# Changes to a minibinder against a bacterial Hsp90 ATPase activator homologue

The starting design is a 90-residue minibinder that sits against its target mainly through its third helix. The target is a bacterial Activator of Hsp90 ATPase homologue 1/2-like C-terminal domain-containing protein, or possibly one domain of it.

Target sequence: MTTDLRTIQCDQFIAHPPQAVWRALTDPELHARWWAAGDVRAEVGHRFTLDMGQWGRQECEVLAVEPERLLSYSFAPGSLDTTITWRLEPEGTGTRLFLDHAGFDLDSPLGKAAFEGMGRGWPALLRRIEKMLADTPQQ

Starting design: SKEKDKELIKKKREETEDLLEYEGAYESGIKKLKIIIEEKNGERVLKVTLEDDKGNREEMEVNAEEAFNDFNYFFFLQKVKKLIDRLRER

Structure prediction before any mutation:
């Protein structure tokens, strides 16, 4: 039986080079400033958790890495079972950052709530990356 | 406001009831669901309580404004699922 899974997609221009945006995604200190604490690393097979504070921890495993171009990891196996993929493309002297969050099963109340809620929320998180980098010149 | 709070609680109740049905929680004997907003130490919290037909109770409290934030809908339901699982183990 084939399930029709849904994907959230959004993107934003960030007036910083790909190297800086990449660090926001892969350096745990920076990552915690725009989203969540966690031992994120750009290593395929690396398992880590994202600490959502009162909401608990979400398990992740890195699935794909292309330095400064692509980072993909699984998110919330056993409950949401989705994949987050970040892609970076140079745009002028800055970066266009793409977010694909794929695999939402809308027949599941958890999947439906995540797709609807995170679909509305991801753009604000991308804006947080931009603001954090703007507040941290030299990086 | 109290009226906006009632609408938000109603939405959380509906989301939670959908999860309870999907998880087969009613068939497991889980019978009561209570969702209220309380003020504790200057913070508004959303308190969720589940009770089974044996009188066992499991509950959680989360910051109310965070629970009403759309991005956290999944995390809220994930916590409710843990309450369901804990009741089933008793």
């Amino acid at each position: 039986m084939t399930t029709d899974l849904r994907t959230i997609q959004c993107d934003q221009f960030i007036a910083h080079p790909p190297q800086a945006v990449w660090r926001a995604l892969t350096d745990p200190e920076l990552h915690a400033r725009w989203w969540a604490a966690g031992d994120v690393r750009a290593e395929v097979g690396h398992r880590f958790t994202l600490d959502m504070g009162q909401w608990g921890r979400q398990e992740c495993e890195v699935l794909a890495v292309e330095p400064e171009r692509l980072l993909s990891y699984s998110f919330a196996p056993g409950s949401l079972d989705t994949t987050i993929t970040w892609r970076l493309e140079p745009e002028g002297t800055g970066t266009r950052l793409f977010l694909d969050h794929a695999g939402f099963d809308l027949d599941s109340p958890l999947g439906k709530a995540a797709f609807e809620g995170m679909g509305r929320g991801w753009p604000a998180l991308l804006r947080r990356i931009e603001k954090m980098l703007a507040d941290t010149p030299q990086q | 406001s109290k009226e906006k709070d009632k609408e938000l609680i109603k939405k959380k109740r509906e989301e939670t009831e959908d999860l309870l049905e999907y998880e087969g929680a009613y068939e497991s004997g889980i019978k009561k669901l209570k969702i209220i907003i309380e003020e504790k130490n200057g913070e508004r919290v959303l308190k969720v309580t589940l009770e089974d037909d044996k009188g066992n109770r499991e509950e959680m409290e989360v910051n109310a404004e965070e629970a009403f934030n759309d991005f956290n809908y999944f995390f809220f339901l994930q916590k409710v699922k843990k309450l369901i699982d804990r009741l089933r183990e008793r």

All structures and outcomes here are computed, and none comes from an assay.

On binder helix 3, Phe71, Phe74 and Phe75 cover a largely hydrophobic surface around target Met118, while Asp70 forms a salt bridge with target Arg120. Strand 3 and helices 2 and 3 gather around target Gln54 and Trp55, and helix 1 rests on target Pro109.

## Step 1: S28R

Binder Ser28 lies in a loop with no lasting target contact. The S28R variant is predicted to be a stronger binder than the starting design and becomes the running best. Arg28 does not engage the target either, so the contacts leave the gain unexplained.

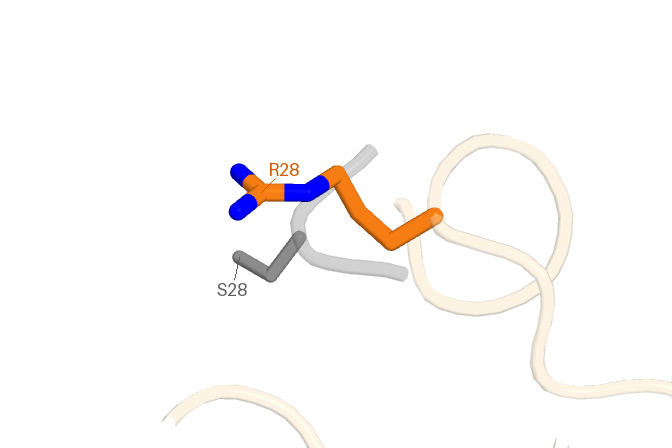
S28R, with the old side chain gray and the new one orange; target residues, blue in close-ups, are too distant to appear. Throughout, dashed lines are the polar contacts of just the one model drawn; the text follows the consensus of the predictions, so the two can differ.

## Step 2: F76M

Binder Phe76, on helix 3, leans on target Trp55. The predicted effect of F76M on binding is strongly unfavorable. Met76 still reaches that tryptophan, but binder Phe74 and Phe75 each lose some packing. A rigid ring may brace this cluster better than a flexible chain.

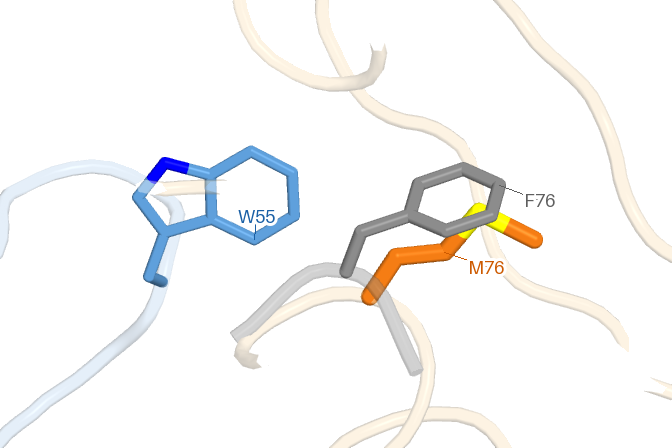
F76M beside target Trp55.

## Step 3: E61Y and F75V

Binder Glu61, on strand 3, grazes target Gln54, while binder Phe75 nestles among target Met52, Trp55, Gln58 and Phe75. Together, the changes push predicted binding sharply downward. Tyr61 has no steady partner, and Val75 retains only target Trp55. Valine is probably too short for the site, though the two effects are not separated.

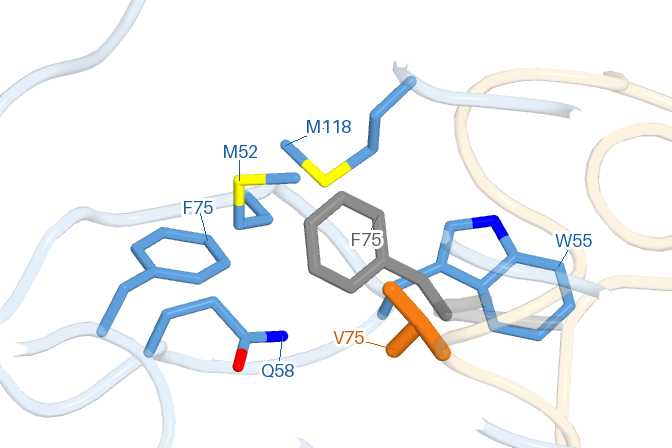
F75V among target Met52, Trp55, Gln58, Phe75 and Met118.

## Step 4: F75Y

This change adds a hydroxyl to binder Phe75, in that same site. The variant is modelled as a much weaker binder than the running best. Tyr75 keeps target Met52, Trp55 and Gln58 but loses target Phe75, suggesting that the site has little tolerance for a polar tip on the ring.

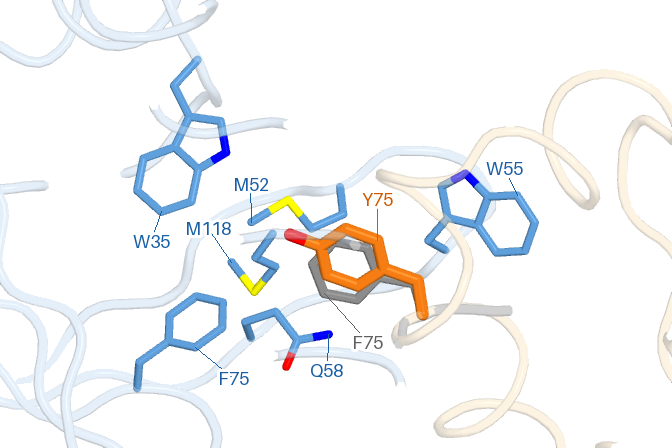
F75Y among target Trp35, Met52, Trp55, Gln58, Phe75 and Met118.

## Step 5: Y73M

In the running best, Tyr73 on binder helix 3 touches target Ala113 and Gly117. The computed effect of Y73M is essentially null, and it is not kept. Met73 still meets target Ala113, so an aromatic ring seems dispensable here.

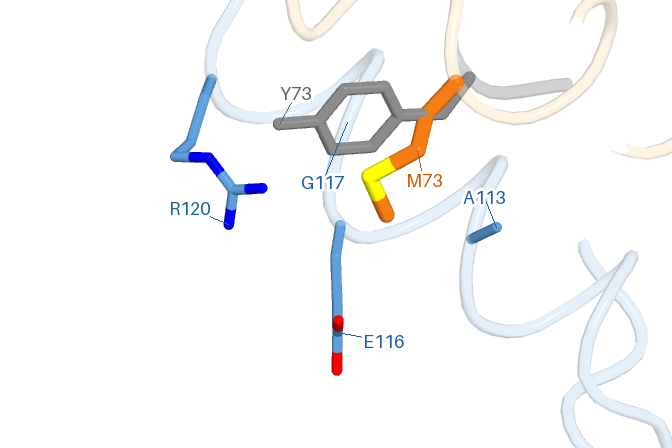
Y73M near target Ala113, Glu116, Gly117 and Arg120.

## Step 6: E66D and F71Q

Glu66, on binder helix 2, hydrogen-bonds to target Gln54 and Trp55. Binder Phe71 lies against target Trp35, Met118, Gly121, Trp122 and Leu125. The pair of changes pushes predicted binding downward. The shorter Asp66 bonds only to target Gln54, and the polar Gln71 leaves the hydrophobic patch. Either loss could account for the drop.

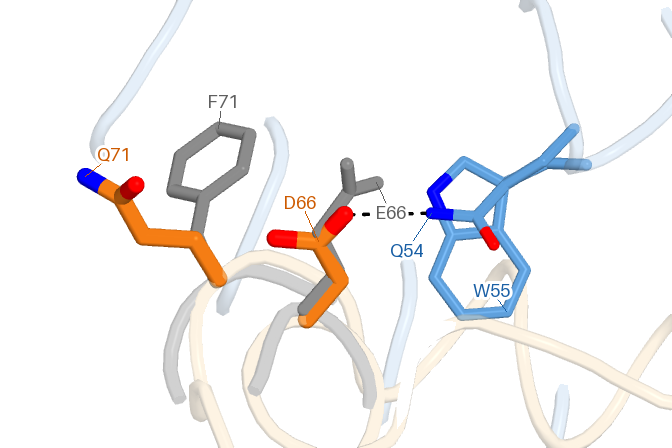
F71Q and E66D with target Gln54 and Trp55, the old binder laid onto the new pose.

## Step 7: F75S and K79Q

Binder Phe75 fills the site by target Met52, and one turn along, Lys79 touches target Trp55 and bonds to the backbone of target Gln54. This variant is predicted to bind far more weakly than the running best. Gln79 preserves the lysine's contacts, whereas Ser75 keeps only target Trp55. The missing ring is therefore the likelier cause, although it is not isolated.

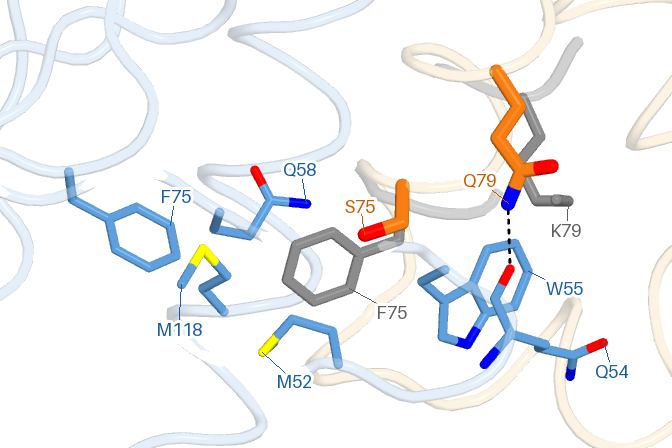
F75S and K79Q with target Met52, Gln54, Trp55, Gln58, Phe75 and Met118.

## Step 8: K12L and R44K

Neither Lys12, on binder helix 1, nor Arg44, on strand 2, holds a target contact. Their joint replacement has a favorable predicted effect, and both changes join S28R in the running best.

The new side chains also stay off the target. Elsewhere, binder Glu66 gains packing against target Gln54 and binder Phe75 regains target Met118, while other contacts lapse, including that of binder Phe71 with target Trp35. The fold may settle differently, but neither change can be credited alone.

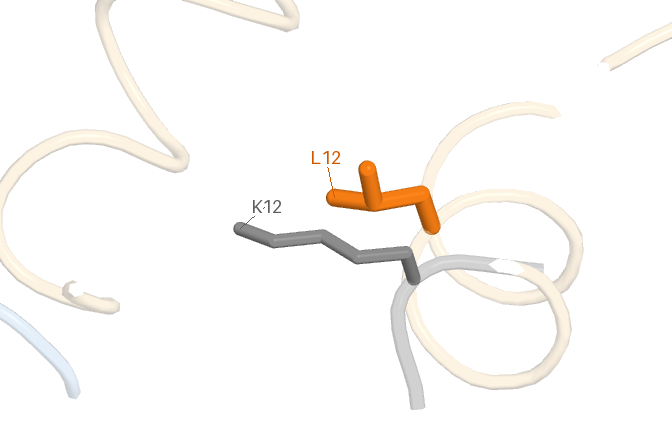
K12L, with no target residue near enough to draw.

## Step 9: E89A

Binder Glu89 sits at the end of helix 3, clear of the target. Basically, E89A moves predicted binding nowhere, and it is set aside. Ala89 also has no target partner, and the interface is unchanged.

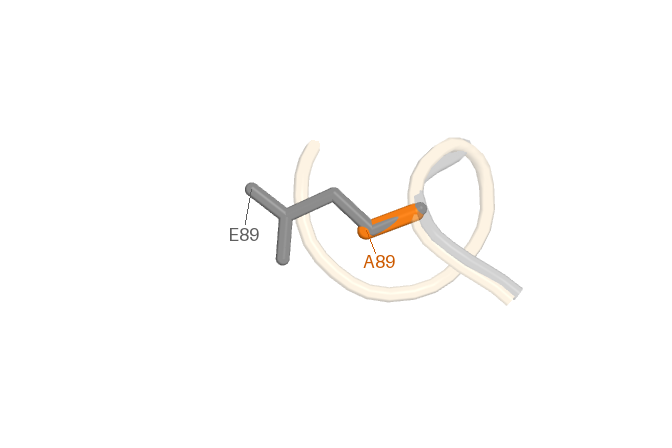
E89A, with no target residue in range.

## Step 10: V45I

Val45, on binder strand 2, does not engage the target. The V45I variant is expected to be a weaker binder than the running best. Ile45 stays off the interface, yet binder Glu66 lets go of target Trp55 and binder Phe74 of target Ser79, while other contacts form. The added bulk may shift the binder's own packing.

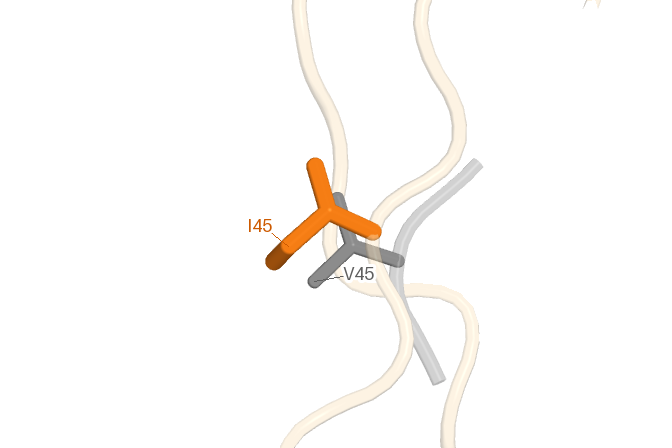
V45I, with no target residue close by.

## Step 11: M60F and E65D

Binder Met60, on strand 3, and Glu65, on helix 2, both lack steady target contacts. The modelled effect of changing both is unfavorable. Neither replacement reaches the target, but the neighboring binder Glu66 loses its hydrogen bonds to target Gln54 and Trp55. New packing, including binder Phe68 on target Trp55, apparently fails to compensate.

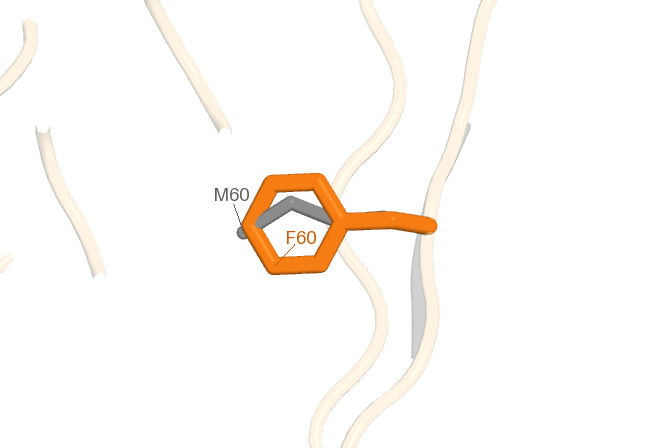
M60F, with no target residue near enough to show.

## Step 12: T16V

Thr16, on binder helix 1, has no regular partner on the target. T16V drives computed binding steeply downward. Val16 has no partner either, but amid several shifts binder Asp18 leaves target Pro109 and binder Glu66 loses its bond to target Gln54. Since valine is about the size of threonine, the lost hydroxyl may help position helix 1.

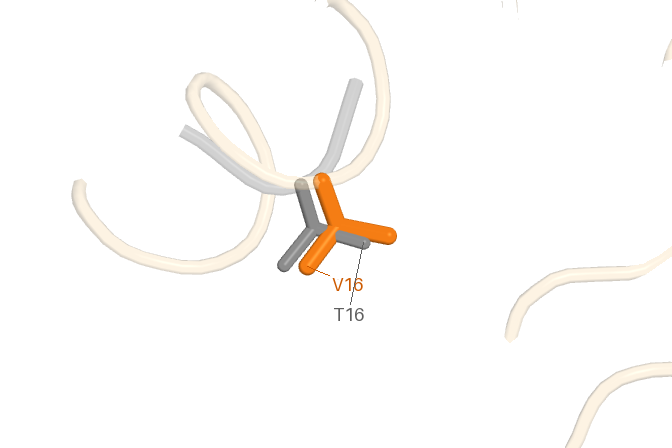
T16V, with no target residue in range.

## Step 13: T16V and E51R

The same change at binder Thr16 now comes with one at Glu51, a strand 2 residue also outside the interface. The variant is predicted to be a far weaker binder than the running best. Neither new residue meets the target, and binder Glu66 loses hold of target Trp55. T16V could explain the drop by itself, and E51R offers no evident rescue.

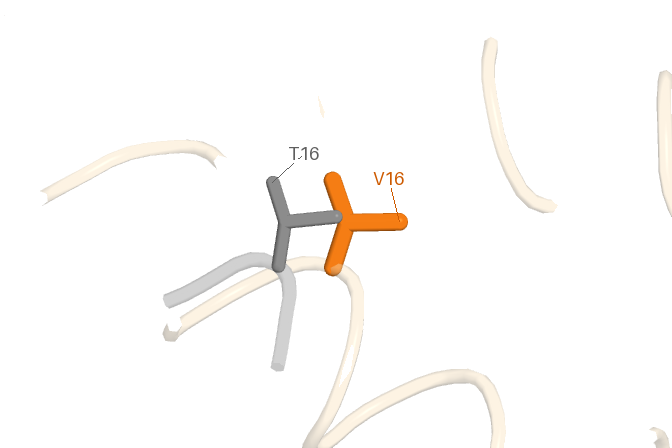
T16V, with no target residue close enough to draw.

## Step 14: F68A

Phe68, on binder helix 2, makes no lasting target contact in the running best. The predicted effect of F68A is about null, so phenylalanine stays. Ala68 leaves the contacts as they are, suggesting that this ring contributes little to the interface.

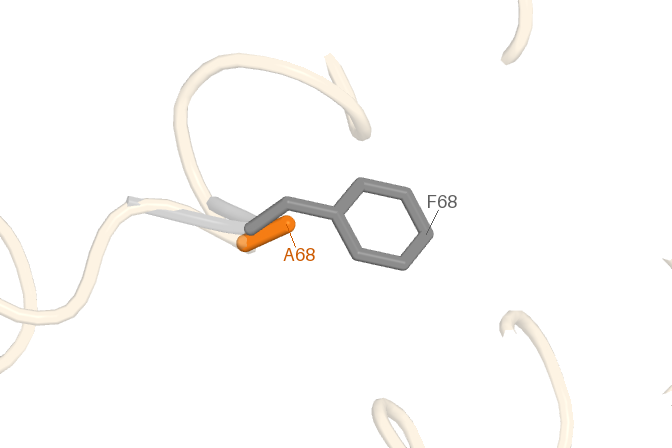
F68A, with no target residue nearby.

## Step 15: E66G and F75H

Binder Glu66 holds target Gln54 and Trp55, and binder Phe75 touches target Met52, Trp55, Gln58, Phe75 and Met118. The changes push predicted binding far downward. Gly66 loses all of the glutamate's contacts. His75 gains a hydrogen bond to target Gln58 but gives up target Phe75 and Met118. The new bond probably cannot repay the combined losses, whose shares are unknown.

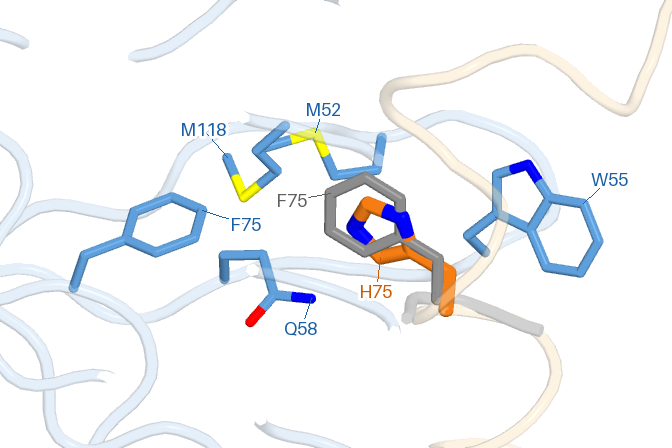
F75H among target Met52, Trp55, Gln58, Phe75 and Met118.

## Step 16: M60F

Binder Met60, off the interface on strand 3, now changes alone. The variant is about the same as the running best in predicted binding and is not kept. Phe60 makes no steady target contact. This points to E65D, alone or in combination with M60F, as the source of the loss in step 11.

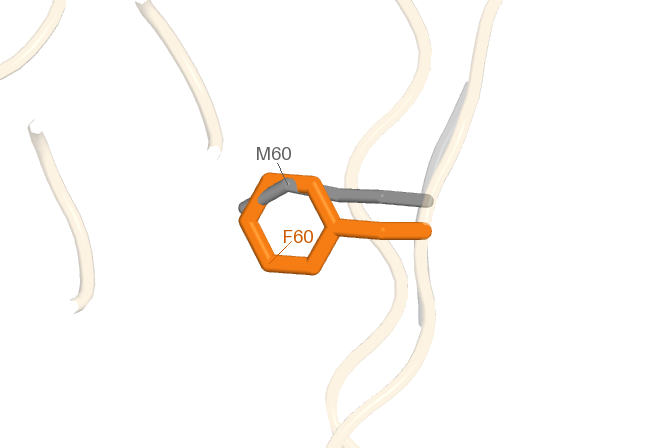
M60F, with no target residue in range.

## The resulting design

The best design carries S28R, K12L and R44K. It is predicted to bind far better than the start, with a confidently modelled interface, although none of these residues steadily touches the target.

Final design: SKEKDKELIKKLREETEDLLEYEGAYERGIKKLKIIIEEKNGEKVLKVTLEDDKGNREEMEVNAEEAFNDFNYFFFLQKVKKLIDRLRER

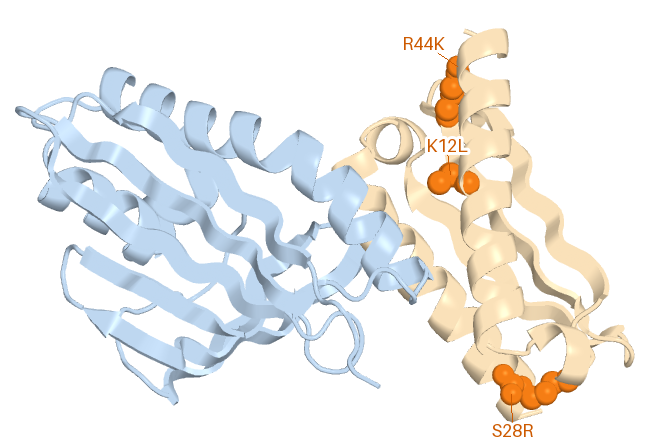
The final complex, with the target pale blue, the binder pale orange and side chains that differ from the start as orange spheres.

## What this target wants

The predictions favor a helix that lays phenylalanines 71, 74 and 75 over the hydrophobic surface around target Met118, with binder Phe76 against target Trp55. The evidence is firmest at binder positions 75 and 76, where tyrosine and methionine, respectively, are costly on their own. Position 71 is changed only in a pair, and position 74 is judged from contacts alone.

Around this core, the favored models keep binder Glu66 bonded to target Gln54 and Trp55, a reach that aspartate appears to lack. They also retain the link from binder Asp70 to target Arg120 and hydrogen bonds from binder Asn63, Gln78 and Lys79. Binder positions 60, 68, 73 and 89 tolerate the single changes tried.

The predictions argue against small or polar replacements for the central rings. They also call for care away from the interface, where they favor Arg28 and the Leu12 and Lys44 pair in the binder but penalize the seemingly mild T16V and V45I.